Reading a binder against an acyl-CoA synthetase-like C-terminal domain, one swap at a time

The surface covered here is a mixed one. Two stretches of target strand offer exposed backbone and greasy side chains, a helix beside them carries glutamine, glutamate, lysine and arginine, and nearby loops add threonine, proline and more acid. The target is the AMP-binding enzyme C-terminal domain-containing protein from Ixodidae, the hard ticks. The binder is a 94-residue minibinder with three strands and two helices. No laboratory measurement stands behind this post: every structure and every effect is a computed prediction.

Target sequence: MDNQVVPAEVEEILQQHPDVLQAAVVGIPHAEYGEAARAFVVLKEGVPLTTEAQVESKKRQLMEYMESLVSTPKQLHGGVEFVAAIPQTDTAKHNRRQLREAYLQKTDPESVLKETE

Starting binder sequence: GSEKHKITVSLHLLRDEDGEPYFLVMLEVNGVMLWMDVNAKKVEEFTEEKFMEDTKEFLKKIGNEKLYEERKDEFKEFYKLMKEEMEKRAKELQ

Folding the sequences together gives this model.
Amino acid sequence: MDNQVVPAEVEEILQQHPDVLQAAVVGIPHAEYGEAARAFVVLKEGVPLTTEAQVESKKRQLMEYMESLVSTPKQLHGGVEFVAAIPQTDTAKHNRRQLREAYLQKTDPESVLKETE
Amino acid sequence: GSEKHKITVSLHLLRDEDGEPYFLVMLEVNGVMLWMDVNAKKVEEFTEEKFMEDTKEFLKKIGNEKLYEERKDEFKEFYKLMKEEMEKRAKELQ
Repeated sequence: MDNQVVPAEVEEILQQHPDVLQAAVVGIPHAEYGEAARAFVVLKEGVPLTTEAQVESKKRQLMEYMESLVSTPKQLHGGVEFVAAIPQTDTAKHNRRQLREAYLQKTDPESVLKETE
Repeated sequence: GSEKHKITVSLHLLRDEDGEPYFLVMLEVNGVMLWMDVNAKKVEEFTEEKFMEDTKEFLKKIGNEKLYEERKDEFKEFYKLMKEEMEKRAKELQ
């Protein structure tokens, strides 16, 4: 019944994208799929992310890249988040637990201390 | 005129796999995230100098160093808010 995410497979395909320096993928809860892939992506230097429009456009581009290459269960139905760095464990592997926790905490509006425009 | 920018700062108290407490600092600029981990038992290591330097490097990496210079005082205000909340929550752990 539930779709299970295989992070390493999705990460490998994402990292073949010419603008992607690193990718870490975690499964997050999803109402339709049970579990959906969410990608945390570090882009290569020189790829501008200076405006909301540029960021949203690049997220869409990466989602479409995956849609063109993989079957529906492996697509990024959990979205894309651009990050400055991907946290690592003591053994220099992606700290997927921390990434999943950060995503879940992000949905809590009480955690926001300040937001400006 | 300057472009519209959305800047969000949040703080989370979490526990790692060993049950040890840490703060996750999240600074989001226009949908790009900077995360900083702070040992909840060593909050003095999270200094204004370190935060400002990390923020500047982050903004430079995403091509927005101009934003750092334009809003430097605002980033200092973010640090003060986060540090006050960290110290409060760290006392509650004792």

In the starting model, the binder's strand 1 runs alongside target residues Ser111 to Thr116, joined by backbone hydrogen bonds through binder Ile7, Val9 and Leu11. Strand 3 pairs with target Phe82 and Ala84 through binder Met33, while binder Val32 and Trp35 pack on hydrophobic target residues. Strand 2 faces the target helix around Ala102 and Lys106, and helix 2 lies near Lys114 and Thr116. Each variant below is compared with the template, the best design so far.

1. Is Val9Ala/Ile62Val harmful or helpful? Result: Neither, apparently; predicted binding is about the same, and the template stays. Val9, in strand 1, shares backbone bonds with target Leu113 and Lys114 and packs on Lys114. Ala9 keeps the bonds but loses the packing. Val62, in helix 1, keeps Ile62's backbone bond with target Leu49 and now packs on it too. The surviving backbone bonds may be why these trims cost so little.

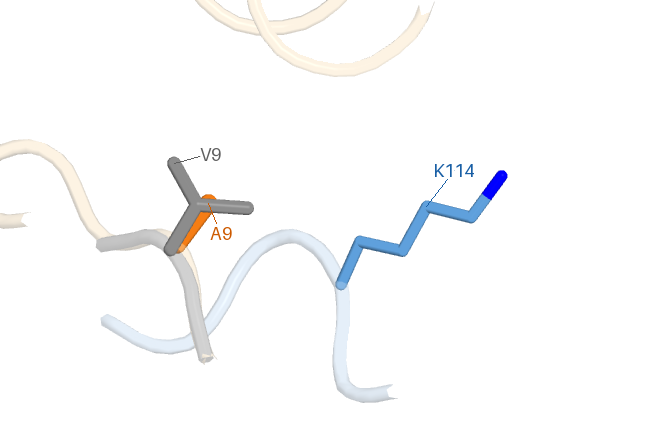
Val9Ala beside target Lys114, with the old side chain in gray, the new one in orange and the target residue in blue. Dashes in these pictures mark polar contacts in a single prediction; the discussion ignores those that don't recur across predictions.

2. Would His5Thr leave the binder binding the target any differently from the template? Result: Yes, far more weakly, by prediction, so the template stays. His5 sits in the loop before strand 1, making only slight contact with target Thr50, Thr116 and Glu117. Thr5 still grazes the last two. Elsewhere, binder Asn64 loses its side-chain hydrogen bond to the backbone of Thr50. These small changes do not explain so large a drop.

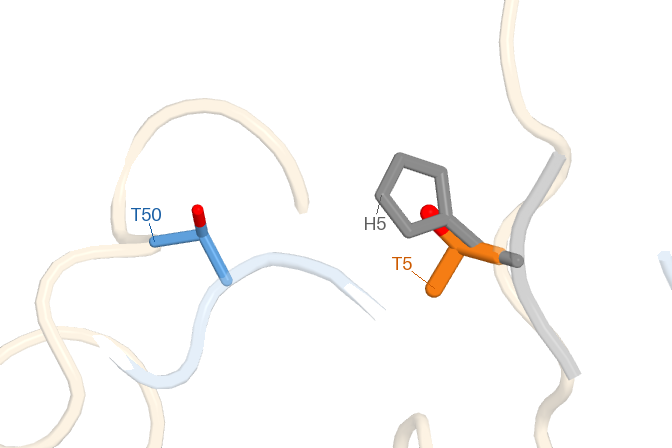
His5Thr, shown with target Thr50.

3. Is binding to the target preserved, improved or reduced following Glu74Thr? Result: Preserved, in the model; the template is unchanged. Glu74, in helix 2, hydrogen-bonds to target Thr116 and packs on it, whereas Thr74 scarcely reaches it. Binder Arg71 gains a hydrogen bond to the backbone of target Glu117, but Leu11 loses its backbone bonds with Ser111 and Met82 its packing on Leu113. The Glu74 contact is probably worth little by itself.

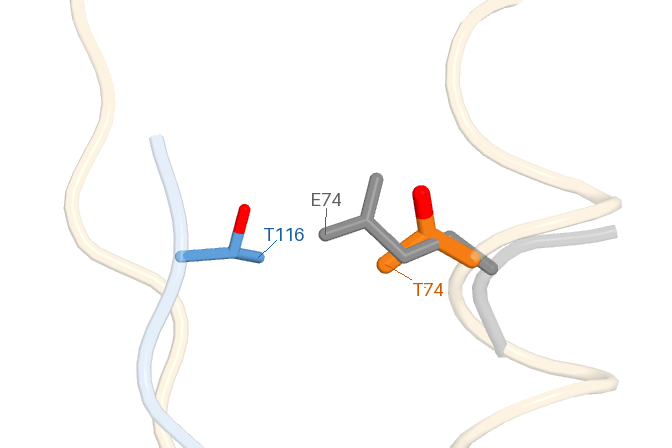
Glu74Thr, shown with target Thr116.

4. Would the Leu24Phe/Val32Leu/Met33Arg variant hurt the binder's grip on the target? Result: Yes, it is predicted to weaken binding greatly, and the template stays. In the template, Leu24 in strand 2 packs on target Ala102. In strand 3, Val32 packs on Leu49 and Phe82, and Met33 on Val83 and Lys106. The model cannot place the variant reliably, so its new contacts are unknown. Arg33 would bring positive charge towards Lys106, a plausible problem, but the three swaps cannot be separated.

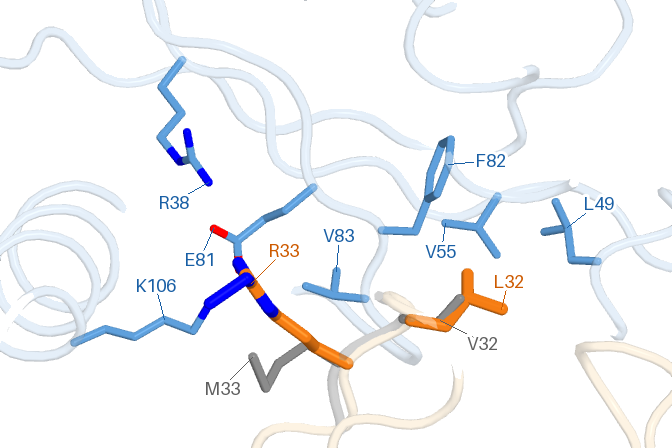
Val32Leu and Met33Arg, shown with target Arg38, Leu49, Val55, Glu81, Phe82, Val83 and Lys106.

5. Is Phe78Leu harmful or helpful? Result: Neither, apparently; predicted binding is level and the template carries on. Phe78, in helix 2, packs on target Lys114 and Thr116. Leu78 keeps Lys114 but gives up Thr116, while neighbouring binder Leu81 starts packing on target Leu113. An aromatic ring does not seem essential here.

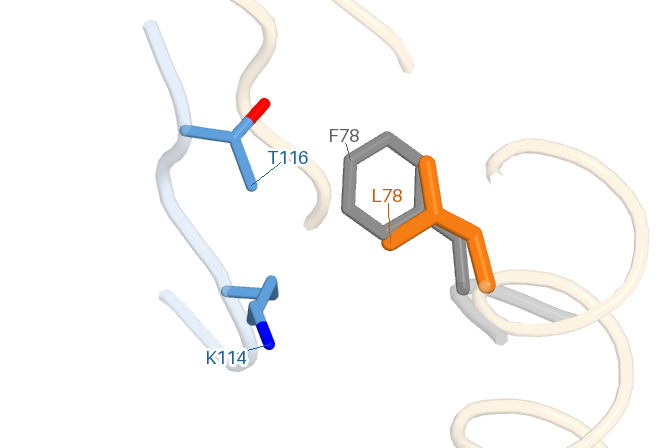
Phe78Leu, shown with target Lys114 and Thr116.

6. Would Leu24Arg/Glu74Asp leave the binder binding the target any differently from the template? Result: No, essentially no differently, according to the prediction; the template stays. Leu24 packs on target Ala102, while Arg24 instead hydrogen-bonds to Gln105. In helix 2, the shorter Asp74 has no steady contact where Glu74 held Thr116. Binder Leu14 also stops packing on Glu101. Arg24's new polar contact may offset the lost packing.

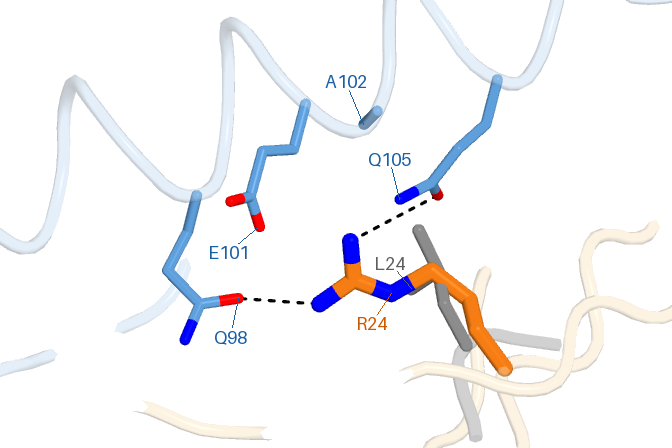
Leu24Arg, shown with target Gln98, Glu101, Ala102 and Gln105.

7. Is binding to the target preserved, improved or reduced following Lys6Glu/Glu28Asp/Ile62Glu? Result: Reduced, by a large predicted margin; the template stays. Lys6, in the first loop, packs on target Glu52 and Glu115. Glu28, in strand 2, forms a salt bridge with Lys106 despite lying near the like-charged Glu81, and Ile62 shares a backbone bond with Leu49. The variant has no dependable modelled position. Glu6 would probably be repelled by the target's glutamates, though the blame cannot be divided among the swaps.

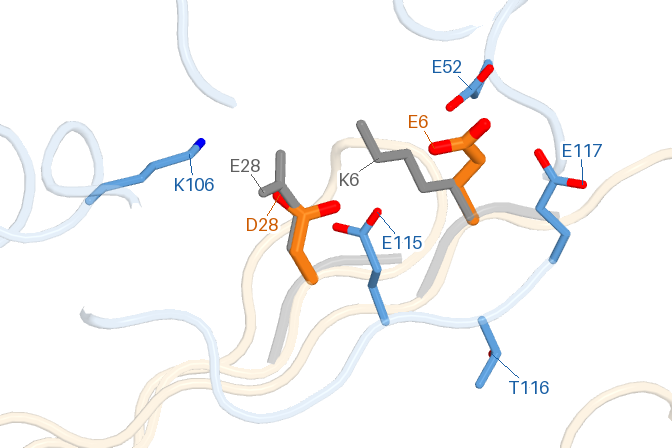
Lys6Glu and Glu28Asp, shown with target Glu52, Lys106, Glu115, Thr116 and Glu117.

8. Would the Ile7Met/Lys61Ile variant hurt the binder's grip on the target? Result: Yes, it is predicted to weaken binding, so the template is kept. Ile7, in strand 1, has a backbone bond with target Thr116, and Met7 retains it. Lys61, in helix 1, only grazes Ala84, and Ile61 has no steady contact. The contacts do not account for the loss, nor show which swap causes it.

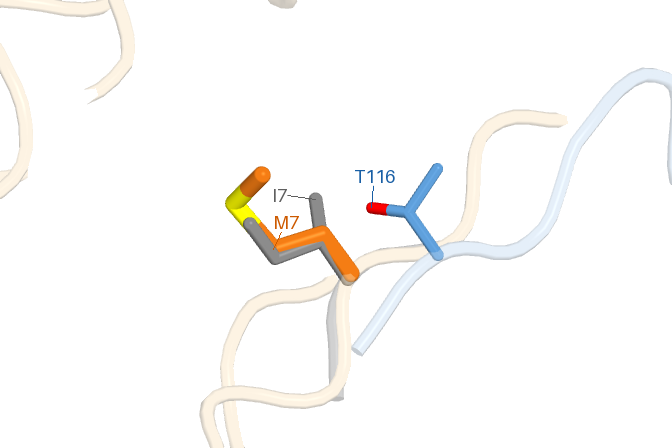
Ile7Met, shown with target Thr116.

9. Is His12Lys harmful or helpful? Result: Helpful, apparently; binding is predicted to be better, and this variant becomes the template. His12, in strand 1, packs on target Gln105 and Ser111. Lys12 keeps Gln105, leaves Ser111 and forms a salt bridge with Asp108. Binder Ser10 and the backbone of Leu24 gain hydrogen bonds to Gln105, and Leu24 packs there too. Leu14 loses Gln105 and Met33 loses Lys106. The new pairing of opposite charges is the likeliest reason for the gain.

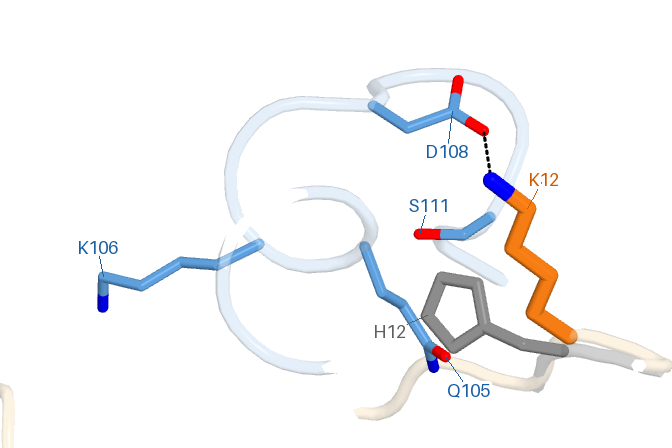
His12Lys, shown with target Gln105, Lys106, Asp108 and Ser111.

10. Would Ile7Ser leave the binder binding the target any differently from the template? Result: No, essentially no differently, in the prediction; the template stays. Ser7 is smaller and polar, yet keeps the backbone bond with target Thr116. Binder Met26 also begins packing on Ala102. Since position 7 holds the target through its backbone, the side chain may matter less.

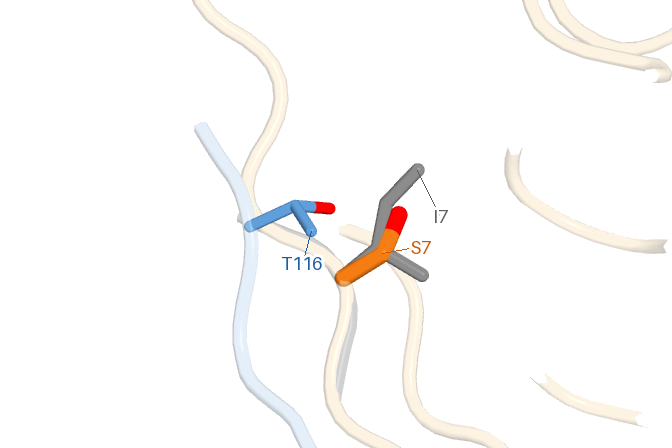
Ile7Ser, shown with target Thr116.

11. Is binding to the target preserved, improved or reduced following Val32Glu/Asn64Val? Result: Reduced, and heavily, by prediction; the template stays. Val32, in strand 3, packs on target Leu49, Val55 and Phe82. Asn64, in helix 2, packs on Thr50 and hydrogen-bonds to its backbone. The variant's position is too uncertain to read new contacts. A charged Glu32 among hydrophobic residues is a likely contributor, but Asn64Val may share the cost.

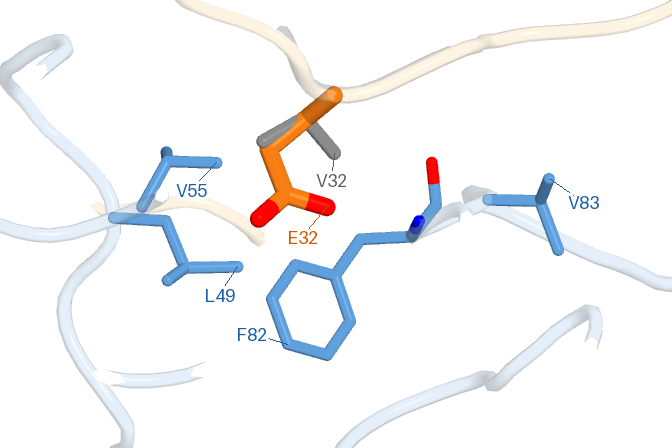
Val32Glu laid onto the earlier design's pose, shown with target Leu49, Val55, Phe82 and Val83.

12. Would the Trp35Tyr variant hurt the binder's grip on the target? Result: No, binding is predicted to hold steady, and the template is unchanged. Trp35, in strand 3, packs on target Pro87, Leu99 and Ala102. Tyr35 keeps Ala102, adds Val83 and Glu81, and hydrogen-bonds to Glu81. Around it, binder Glu17 gains a salt bridge with Arg97, while Ser10 loses its bond to Gln105. Tyr35 is still aromatic, and its polar contact may balance the lost packing.

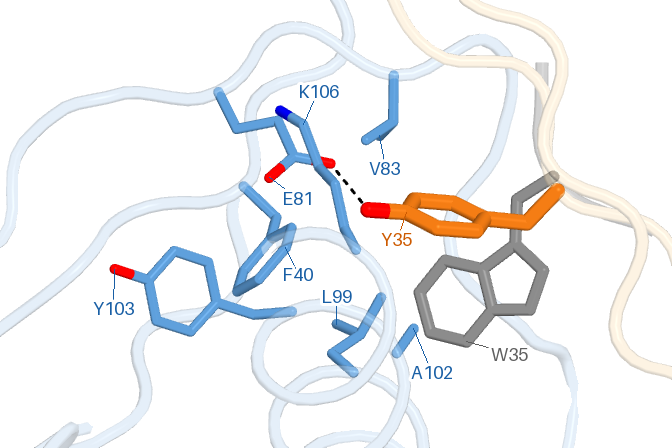
Trp35Tyr, shown with target Phe40, Glu81, Val83, Leu99, Ala102, Tyr103 and Lys106.

13. Is Asp16Pro/Glu28Met/Phe78Glu harmful or helpful? Result: Neither, apparently; the prediction is about even and the template stays. Position 16, in strand 1, grazes target Arg97 before and after. Met28 packs on Lys106 but lacks Glu28's salt bridge, and Glu78 only brushes Lys114 and Thr116. Binder Asp18 gains a salt bridge with Arg97 as Arg15 loses its backbone bond there. Met28 also removes a like charge near Glu81, which may soften the loss.

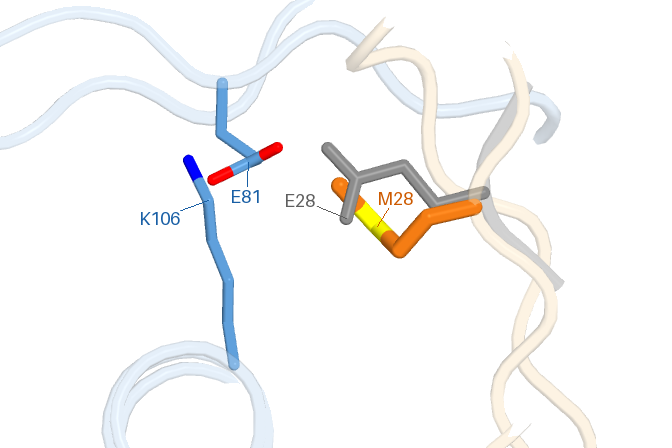
Glu28Met, shown with target Glu81 and Lys106.

14. Would Lys6Ala/Asp16Glu leave the binder binding the target any differently from the template? Result: No, essentially no differently, as modelled; the template stays. Lys6 now packs on target Glu115 and forms a salt bridge with it, whereas Ala6 just touches Glu52 and Thr116. Glu16 makes only slight contact with His94 and Arg97. Binder Thr8 gains packing on Glu115 and Val9 on Leu113, which may cover for the missing charge pair.

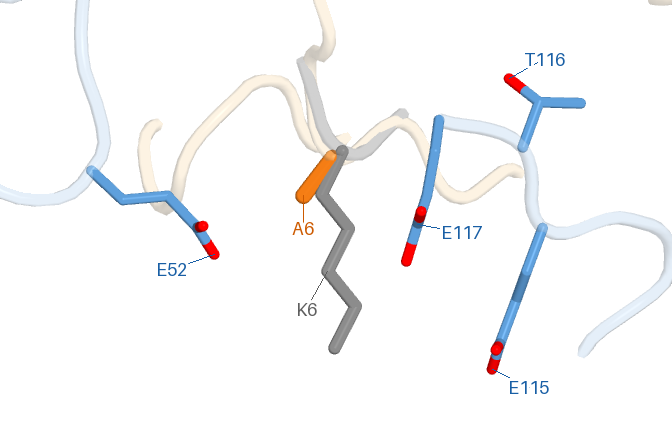
Lys6Ala, shown with target Glu52, Glu115, Thr116 and Glu117.

15. Is binding to the target preserved, improved or reduced following Lys6Arg/Leu24Met? Result: Improved, by prediction, and this variant becomes the template. Arg6 packs on target Glu52, Glu115 and Glu117, with its salt bridge now to Glu52 instead of Glu115. Met24 keeps Leu24's packing on Ala102 and Gln105 and its backbone bond to Gln105, and adds packing on Glu101. A positive Arg6 suits this acidic patch, but how the two swaps share the gain is unknown.

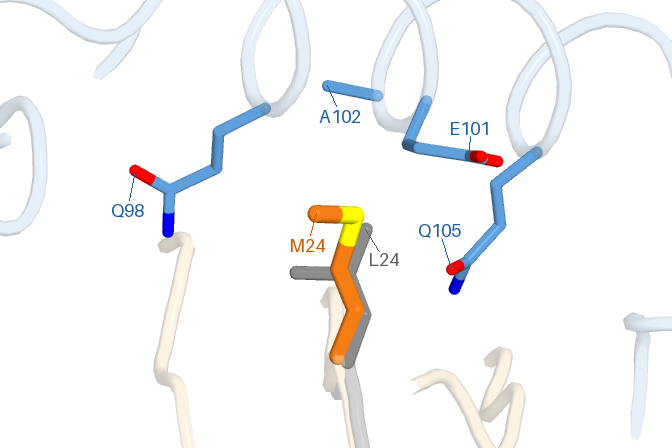
Leu24Met, shown with target Gln98, Glu101, Ala102 and Gln105.

16. Would the Asp37Asn/Glu57Lys/Asn64Leu variant hurt the binder's grip on the target? Result: No, it is predicted to improve it, and this variant becomes the template. Asn37, in strand 3, keeps Asp37's packing on target Pro87 and hydrogen bond to Gln98. Position 57, in helix 1, has no steady contact either way. Leu64 still packs on Thr50 but gives up the bond to its backbone. Binder Glu17 gains packing on Lys93 and His94 and a bond to His94. The contacts do not show which swap helps.

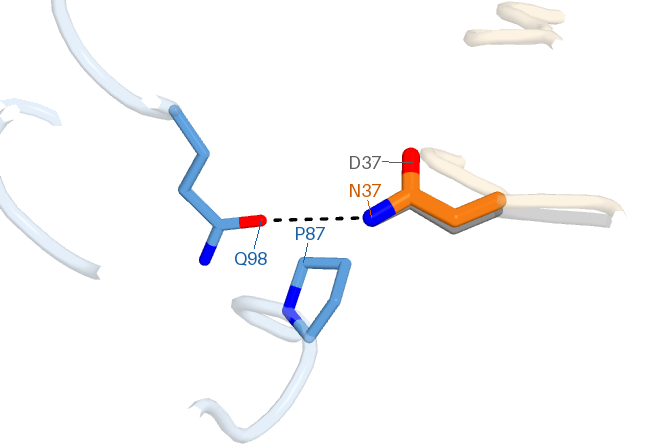
Asp37Asn, shown with target Pro87 and Gln98.

17. Is Ser10Val/Asn37Ile harmful or helpful? Result: Harmful, apparently, with far weaker predicted binding; the template stays. Val10, in strand 1, still packs on target Ser111 and Val112 but loses Ser10's bond to Gln105. Ile37 loses both Pro87 and the bond to Gln98. Binder Lys12 also loses its salt bridge with Asp108. Hydrophobic side chains cannot replace those polar contacts, a likely part of the drop, though the swaps came together.

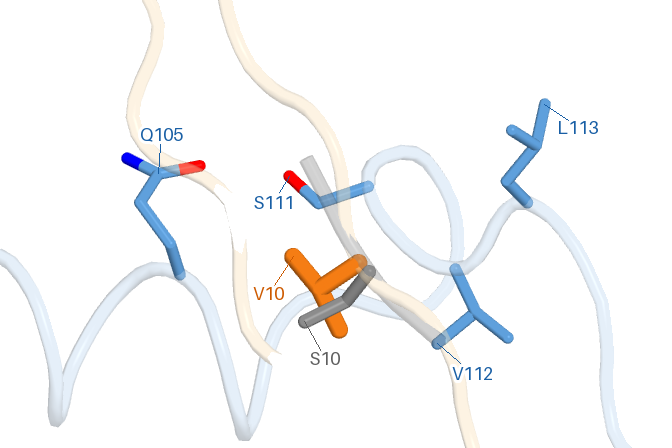
Ser10Val, shown with target Gln105, Ser111, Val112 and Leu113.

18. Would Met24Lys/Phe78Tyr leave the binder binding the target any differently from the template? Result: Yes, more weakly, by prediction; the template stays. Lys24 keeps target Glu101, Ala102 and Gln105 but loses Gln98. Tyr78 still packs on Lys114 and swaps its packing on Thr116 for a hydrogen bond. Binder Trp35 leaves Gln98 and Asn37 leaves Pro87. That thinner packing may contribute, but neither swap can be singled out.

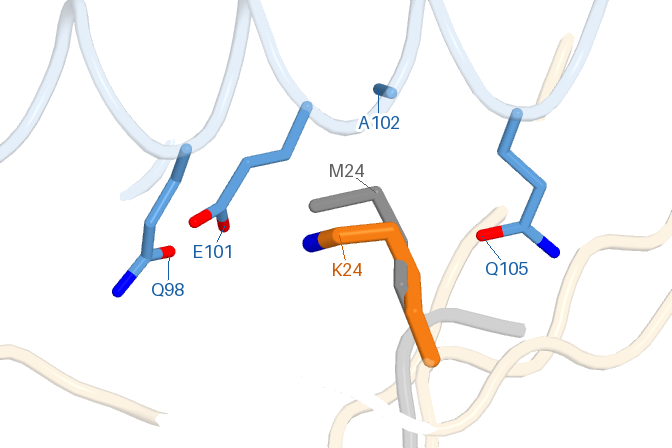
Met24Lys, shown with target Gln98, Glu101, Ala102 and Gln105.

19. Is binding to the target preserved, improved or reduced following Lys12Val/Arg71Phe? Result: Reduced, in the prediction, so the template stays. Val12 packs on target Ala102 and Gln105 but cannot keep Lys12's salt bridge with Asp108. Phe71, in helix 2, has no steady contact, where Arg71 grazed Thr116 and Glu117. Binder Ser10 also loses its bond to Gln105. The missing charge pair is a likely cause, though Arg71Phe could add to it.

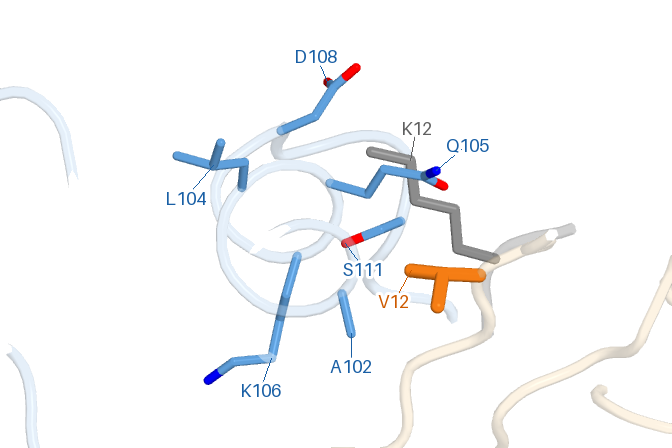
Lys12Val, shown with target Ala102, Leu104, Gln105, Lys106, Asp108 and Ser111.

The best design overall is the Asp37Asn/Glu57Lys/Asn64Leu variant, which also carries His12Lys and Lys6Arg/Leu24Met. It is predicted to bind far better than the starting design.

Final binder sequence: GSEKHRITVSLKLLRDEDGEPYFMVMLEVNGVMLWMNVNAKKVEEFTEEKFMEDTKKFLKKIGLEKLYEERKDEFKEFYKLMKEEMEKRAKELQ

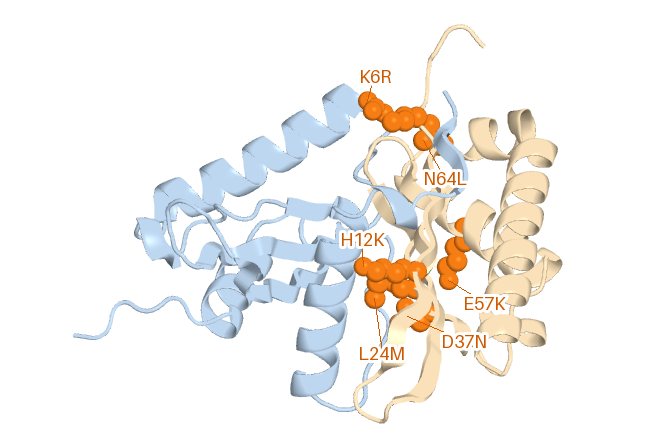
The whole final complex, with the target in pale blue, the binder in pale orange and the side chains that differ from the start as orange spheres.

What does this target want from a binder? The predictions favor a strand that pairs with target residues 111 to 116 through its backbone. Along it, binder positions 7 and 9 tolerate smaller side chains. Position 12 wants a lysine facing Asp108, the clearest lesson here because His12Lys was tried alone. Position 6 suits a positive charge near Glu52 and Glu115; alanine is tolerated, while glutamate appears only in a failed combination.

Facing the target helix, position 24 does well with methionine, though its gain came alongside Lys6Arg. Position 37 favors a polar side chain that can bond to Gln98, and position 35 an aromatic one. Valine at 32 fits the patch of Leu49, Val55 and Phe82; both replacements there came in variants that fared far worse. Positions 74 and 78 look forgiving.

The predictions advise against adding negative charge beside the target's glutamates, burying charge in the hydrophobic patch, or trading away polar partners of Gln98 and Gln105. They also favor leaving His5 alone, even though its contacts do not say why.